Q: The target is a cyclase from the Terrabacteria group: MTFMLTRIQVGDYDAWKPMFDKDEPGARGSAKGYRILRSVDNPGEVTLLIEFASVDDAKVGRERLLASGVLDRFADKDLPKIVEEAEAHTY

The starting antibody Fv, numbered sequentially along each chain, is: VH: EVQLQQSGAELVKPGSSVKISCKTSGDTFTSTYINWVKQSHGKSLEWIGNIFPYDGDTRYNQKFKGKATLTVDKSSSTAYIQLNSLTSEDSAVYYCARGLLSEDASLGAAFLYWGQGTTLTVSS VL: DIVMTQSPASLSASVGDTVTITCRASEFIYNQLTWYQQKQGGSPQLLVYAASKRADAVPSRFSGSGSGTQFSLKINRLQPEDFGTYYCQHYSYASFAFGGGTKLEIK

A model of the two together, with the target as the first chain:
């Protein structure tokens, strides 16, 4: 599985979520799905896992997101990385 | 180093068409949008549109729909703007521009790299 | 359509002066604003992005500020090489709007 992984301090999650849902940049246009993970100790911090069918699709999504400039709104973030699942296991 | 080299100045008659090229070097051609900007009389700047070379996806400023057509040739790492039905109002300097190219970071939206500009003169 | 209103249209200043150029957006644009410098005969060059972040190799005497609808570019200790025209630009997914420019002339 291929993901775009992004960590962002969004502050007020409920204020941020509508902007994520709109996806004005079209960064998730070819995405298969996503997970939003919230930090327990810092609930304003989100980690986004956006699943794509391929590395090439993920690169297109990342470029649309970066080229939109919307990430510039957030000072405390990790820029999007493209990752592949190396292992998944259930205990 | 990233460089954008544009084709030379054009002197053309009203009603004709012109095609201006922007050849990129120093990075991966398909990795960011290529933007086109018009500068009239050495003053005002106007965004014309952009193209994503990977898939050919284009966006246009509404003002330039029907006037400008953006294309790319991946094999030569060259982007093109074609301007049709030229009038004296199309006389300007035309620039191509790109954002920062890095998988690890940054701002794809800011125009960090600019071509040298192509002067188009439309006169009767 | 977002309109960027830039002022003043021109100004004259002496070497060593501090100058401020302003840019106002017709709508809320967060911090999605760049500043460019264009010297006569040259292409625009990026100075500031995200309203306040300097591009690489830009001297620290250039500083951008503002958010929302009101933005400024400040140049401290003006140098002879700083004359030229300055542009602000809003950037977004499908829209890139420039200000009208400010011509800075050095006496």
């Amino acid at each position: 599985m291929t993901f775009m992984l992004t960590r962002i301090q969004v502050g007020d999650y409920d204020a941020w979520k509508p902007m994520f849902d709109k996806d004005e940049p079209g960064a998730r246009g070819s995405a298969k799905g996503y997970r939003i993970l919230r930090s327990v100790d810092n609930p304003g911090e989100v980690t986004l896992l956006i699943e794509f069918a391929s590395v090439d699709d993920a690169k297109v999504g990342r470029e649309r997101l970066l080229a939109s400039g919307v990430l510039d709104r957030f000072a405390d973030k990790d820029l999007p990385k493209i990752v592949e699942e190396a292992e998944a296991h259930t205990y | 180093e990233v460089q954008l080299q544009q084709s030379g100045a054009e002197l053309v008659k009203p009603g004709s068409s012109v095609k201006i090229s922007c050849k990129t070097s120093g990075d991966t051609f398909t990795s960011t949008y290529i933007n086109w900007v018009k500068q009239s009389h050495g003053k005002s700047l106007e965004w014309i549109g952009n193209i994503f070379p990977y898939d050919g996806d284009t966006r246009y400023n509404q003002k330039f729909k029907g006037k400008a057509t953006l294309t790319v040739d991946k094999s030569s790492s060259t982007a093109y703007i074609q301007l049709n039905s030229l009038t004296s109002e199309d006389s300007a300097v035309y620039y191509c521009a790109r954002g920062l190219l890095s998988e690890d970071a940054s701002l794809g939206a800011a125009f960090l790299y600019w071509g040298q500009g192509t002067t188009l003169t439309v006169s009767s | 359509d977002i309109v960027m209103t830039q002022s003043p249209a021109s100004l004259s200043a002496s070497v060593g002066d501090t100058v401020t150029i302003t840019c106002r957006a017709s709508e809320f644009i967060y911090n999605q604003l760049t500043w460019y410098q264009q010297k006569q005969g040259g292409s625009p060059q990026l100075l500031v992005y995200a309203a306040s972040k300097r591009a690489d190799a830009v001297p620290s005497r250039f500083s951008g500020s503002g958010s929302g609808t009101q933005f400024s570019l400040k140049i401290n200790r003006l140098q002879p090489e700083d004359f030229g025209t300055y542009y602000c630009q809003h950037y977004s997914y499908a829209s890139f709007a420039f200000g009208g420019g400010t011509k800075l002339e050095i006496k």

A: All structures and outcomes here are computed predictions, with no experimental confirmation.

Q: With heavy-chain E103Y + light-chain Y91H, does the binder become less sticky toward the target?

A: Yes, it is predicted to be far less sticky. Beforehand, Y91 in CDR-L3 rests against target G69 and hydrogen-bonds to D72, while E103 in CDR-H3 only grazes target R62 and P80. The shorter histidine may not reach D72, but the variant has no reliable pose, and neither edit can be singled out.

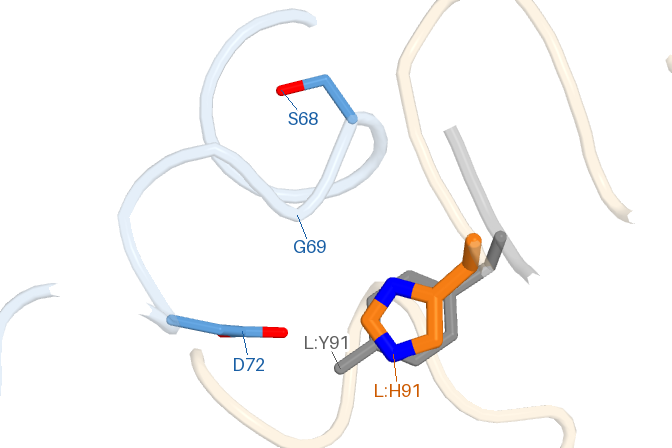
Light-chain Y91H near target S68, G69 and D72, with the old side chain gray, the new one orange and target residues blue. The close-ups each come from a single predicted structure, whose polar contacts are dashed; a bond that most other predictions lack is treated as absent in the text.

Q: How would light-chain N31K + Y93A change the interaction?

A: It likely wouldn't change the predicted binding. In CDR-L1, lysine gives up N31's hydrogen bond to the target's D72 backbone. In CDR-L3, alanine keeps Y93's contact with target E24 and P25 but loses S68. The starting design remains the running best.

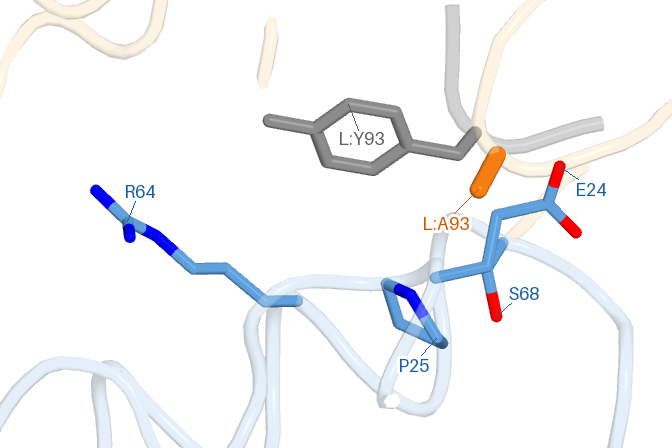
Light-chain Y93A with target E24, P25, R64 and S68.

Q: If the running best acquires heavy-chain Y54K + light-chain Q32W, which direction would binding move?

A: Sharply downward, by prediction. Y54 in CDR-H2 lies against target D56 and V60, hydrogen-bonding to D56. Q32 in CDR-L1 touches target G69 and hydrogen-bonds to R73 and the S68 backbone. A bulky tryptophan may not fit that polar site, though no dependable pose emerges to show it.

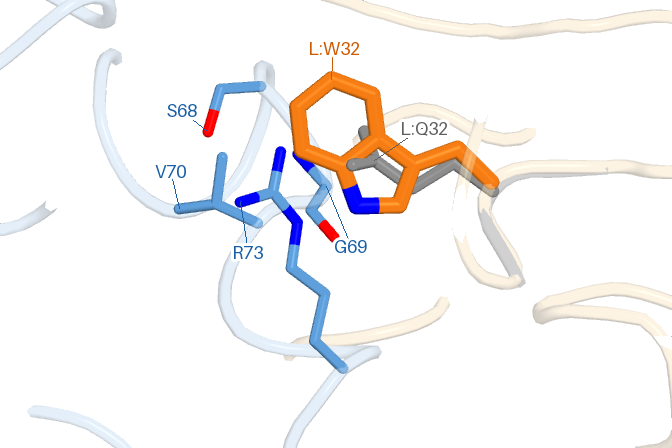
Light-chain Q32W, laid onto the earlier design's pose, with target S68, G69, V70 and R73.

Q: How's binding affected by light-chain S92W?

A: It isn't, really, in the prediction. This CDR-L3 serine skims target A67 and S68, whereas tryptophan settles against E24, V70 and R73. Heavy-chain Y54 meanwhile loses target D56, which may offset the added packing. The edit is not kept.

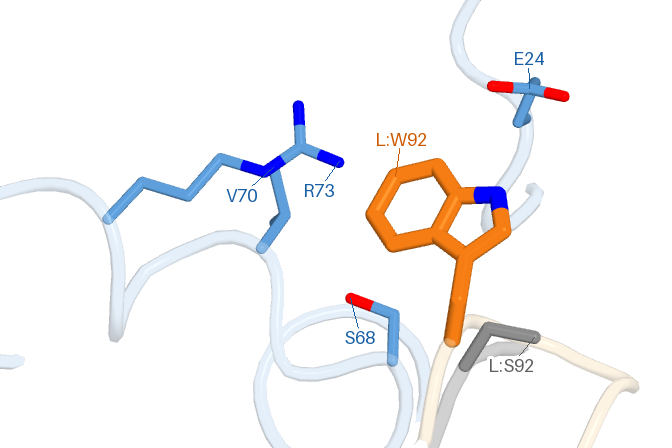
Light-chain S92W with target E24, S68, V70 and R73.

Q: Briefly: heavy-chain S31F + Y33F and binding?

A: The pair improves predicted binding and becomes the running best. In CDR-H1, S31 hardly reaches target E63, but F31 covers D56, K59 and V60. F33 keeps the tyrosine's contacts with target E63 and A67 and adds R64. The rings plausibly bury more of this helix, including the nonpolar stems of its charged residues, though their separate contributions are unknown.

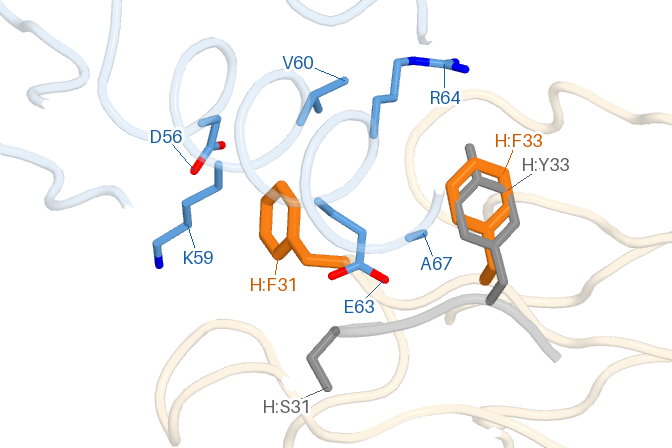
Heavy-chain S31F + Y33F with target D56, K59, V60, E63, R64 and A67.

Q: Does binding survive heavy-chain F31W + F52V intact?

A: No, modelled binding weakens greatly. W31 keeps target K59 and V60 but loses D56. In CDR-H2, F52 lies against target V60 and E63, while the small valine only brushes R64. Thinner cover over the helix may be the cause, and light-chain contacts with target S68 and D72 slip too.

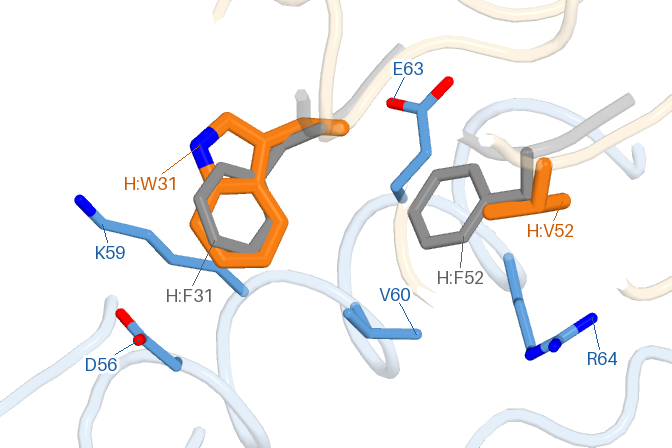
Heavy-chain F31W + F52V with target D56, K59, V60, E63 and R64.

Q: With light-chain F96R, does the binder become less sticky?

A: No, it is predicted to become stickier. F96 in CDR-L3 scarcely meets target A67, whereas arginine hydrogen-bonds to that residue's backbone. A long donor side chain apparently suits a carbonyl that phenylalanine cannot satisfy. R96 joins the running best.

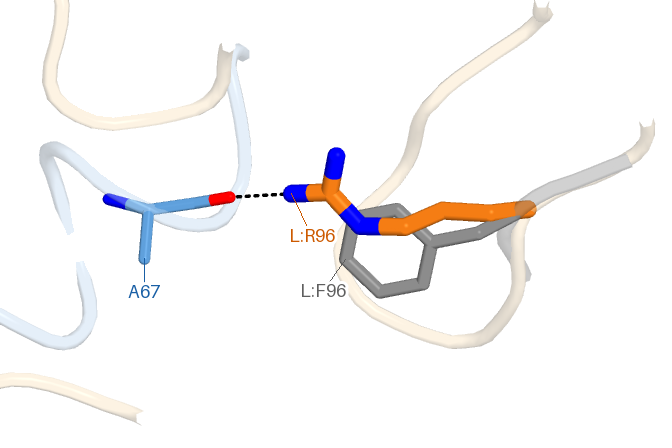
Light-chain F96R beside target A67.

Q: How would heavy-chain S102E + A105L change the interaction?

A: They would strengthen it, by prediction, and both are carried forward. In CDR-H3, A105 only grazes target L79, but leucine nestles against R62, L66 and L79, a largely nonpolar patch. S102 skims target L66, and E102 makes no lasting contact. Leucine's packing is the likelier explanation, but no trial isolates it.

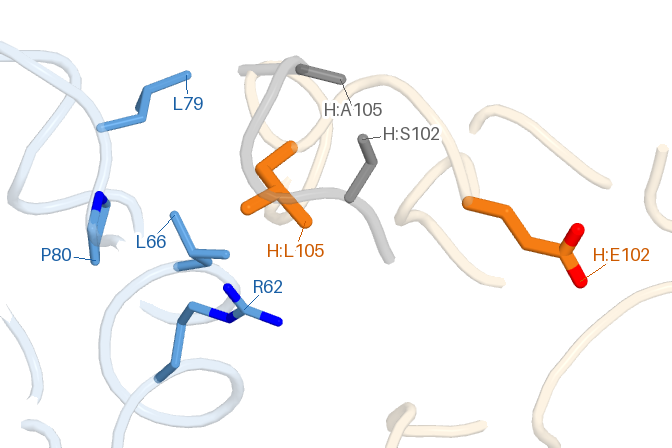
Heavy-chain S102E + A105L with target R62, L66, L79 and P80.

Q: If the running best acquires light-chain R96F, which way would binding move?

A: Downward, the prediction says. Restoring phenylalanine removes the hydrogen bond to the target's A67 backbone and leaves only a faint touch. That supports the value of this bond, and R96 stays.

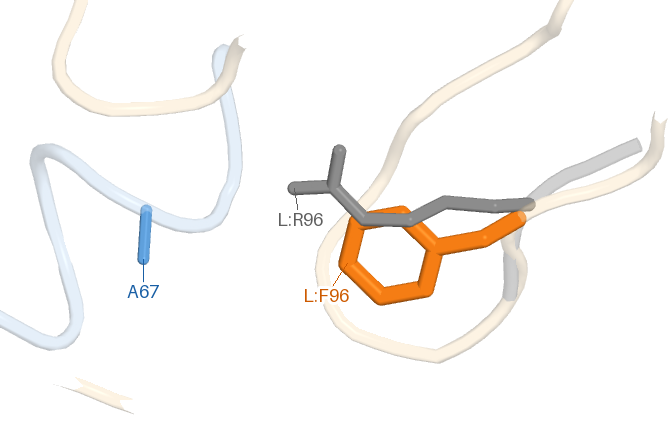
Light-chain R96F beside target A67.

Q: How's binding affected by heavy-chain S106D?

A: Hardly at all, as modelled. S106 in CDR-H3 lightly touches target D72 and L79. Aspartate contacts L79 and forms a salt bridge with K77, but also sits near the negative D72. Attraction and repulsion may cancel, and serine is retained.

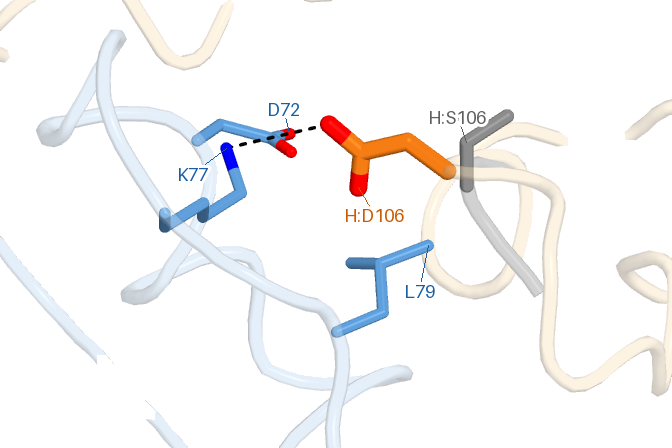
Heavy-chain S106D with target D72, K77 and L79.

Q: Briefly: heavy-chain T32H + light-chain Y30F and binding?

A: No predicted effect, so neither is kept. Heavy-chain position 32, in CDR-H1, only brushes target E63 with either residue. In CDR-L1, F30 lies against target R73 just as Y30 does, suggesting that the hydroxyl is dispensable.

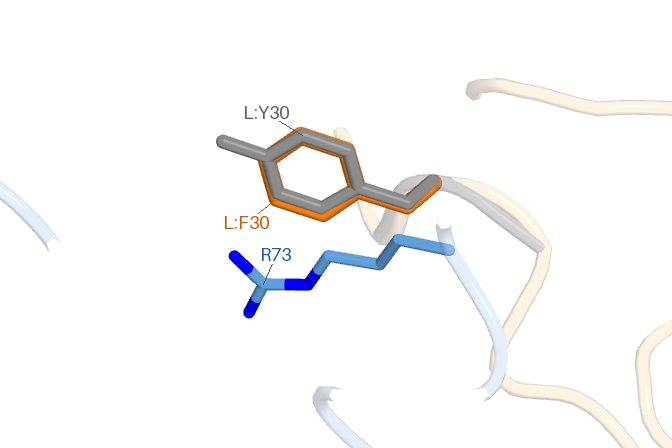
Light-chain Y30F beside target R73.

Q: Does binding survive heavy-chain S106K + light-chain R96M intact?

A: No, computed binding weakens. K106 merely skims target L79, making no salt bridge with D72. Methionine cannot donate R96's hydrogen bond to target A67 and has no stable contact. That loss fits the R96F result, though the lysine may contribute.

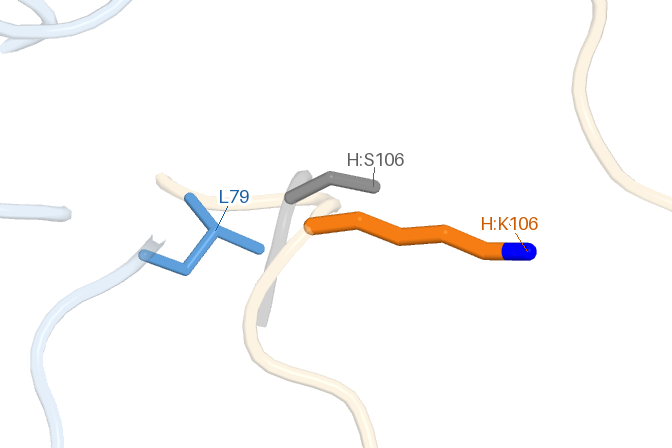
Heavy-chain S106K beside target L79.

Q: With heavy-chain Y54S + light-chain N31I, does the binder become less sticky?

A: Yes, far less, according to the prediction. Serine nearly loses Y54's contact with target V60. Isoleucine touches target D72 but lacks N31's hydrogen bond to its backbone. Heavy-chain F31 and F33 also lose target D56 and E63, respectively. An earlier variant tolerates losing N31's bond, so suspicion falls on the missing ring, without proof.

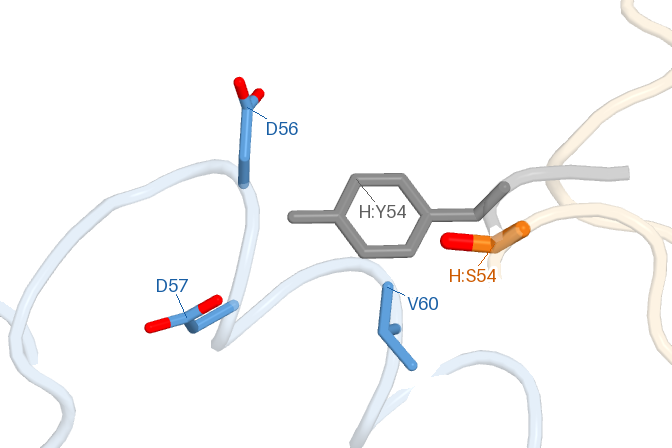
Heavy-chain Y54S with target D56, D57 and V60.

Q: How would light-chain Y30E + R96M change the interaction?

A: They would greatly weaken it, as modelled. E30 trades ring packing on target R73 for a salt bridge, and M96 again leaves target A67 unbonded. Light-chain Q32 also loses target R73 and shifts its backbone hydrogen bond from S68 to G69. The salt bridge seems a poor substitute for the ring, although the edits' effects are entangled.

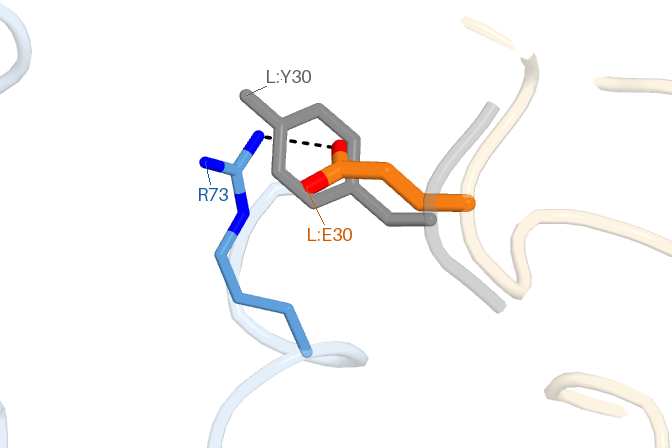
Light-chain Y30E beside target R73.

Q: If the running best acquires light-chain Y91W, which direction would binding move?

A: Steeply downward, in the prediction. Y91 rests on target G69 and D72 and hydrogen-bonds to D72, whereas tryptophan holds no consistent contact. Light-chain Q32 again loses target R73 and its bond to S68. Tyrosine's shape and hydroxyl both seem to suit this spot.

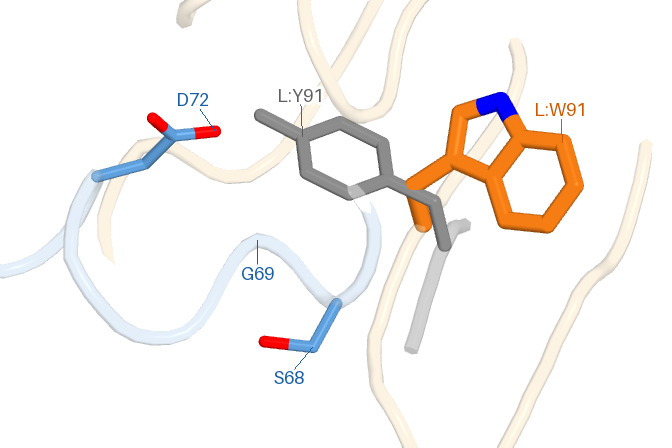
Light-chain Y91W with target S68, G69 and D72.

Q: Which design is best overall?

A: The one carrying heavy-chain S31F + Y33F + S102E + A105L and light-chain F96R. It has a confidently modelled interface and far better predicted binding than the start: VH: EVQLQQSGAELVKPGSSVKISCKTSGDTFTFTFINWVKQSHGKSLEWIGNIFPYDGDTRYNQKFKGKATLTVDKSSSTAYIQLNSLTSEDSAVYYCARGLLEEDLSLGAAFLYWGQGTTLTVSS VL: DIVMTQSPASLSASVGDTVTITCRASEFIYNQLTWYQQKQGGSPQLLVYAASKRADAVPSRFSGSGSGTQFSLKINRLQPEDFGTYYCQHYSYASRAFGGGTKLEIK

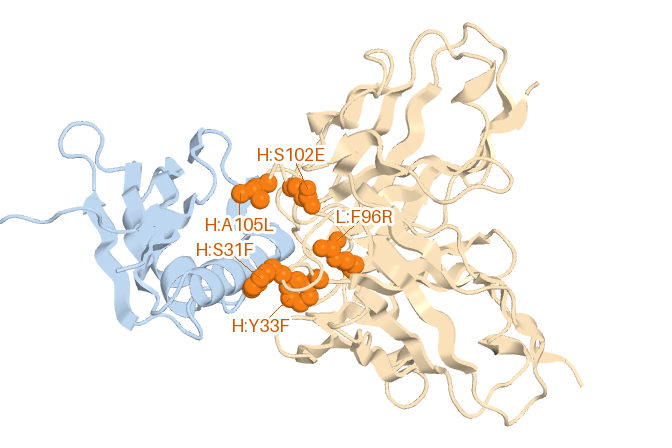
The final complex, with the target pale blue, the binder pale orange and side chains that differ from the start as orange spheres.

Q: What does this target want from a binder?

A: The predictions favor aromatic cover over the target's helical face from D56 to A67, supplied by heavy-chain F31, F33, F52 and Y54. Leucine at heavy-chain 105 appears to suit the patch around target L66 and L79. Heavy-chain D55 and D57 form salt bridges with target R64, though no edit tests them.

On the light chain, the clearest preferences are arginine at 96, bonding to the target's A67 backbone, and tyrosine at 91, bonding to D72. The predictions also seem to favor a ring at light-chain 30 against target R73, with polar Q32 alongside.

They argue against nonpolar residues at light-chain 96 and tryptophan at light-chain 91. On evidence from paired edits only, they also discourage removing the rings at heavy-chain 52 and 54 or light-chain 30, and adding bulk at light-chain 32. Extra packing or a new salt bridge does not by itself assure better predicted binding, particularly when existing contacts are lost.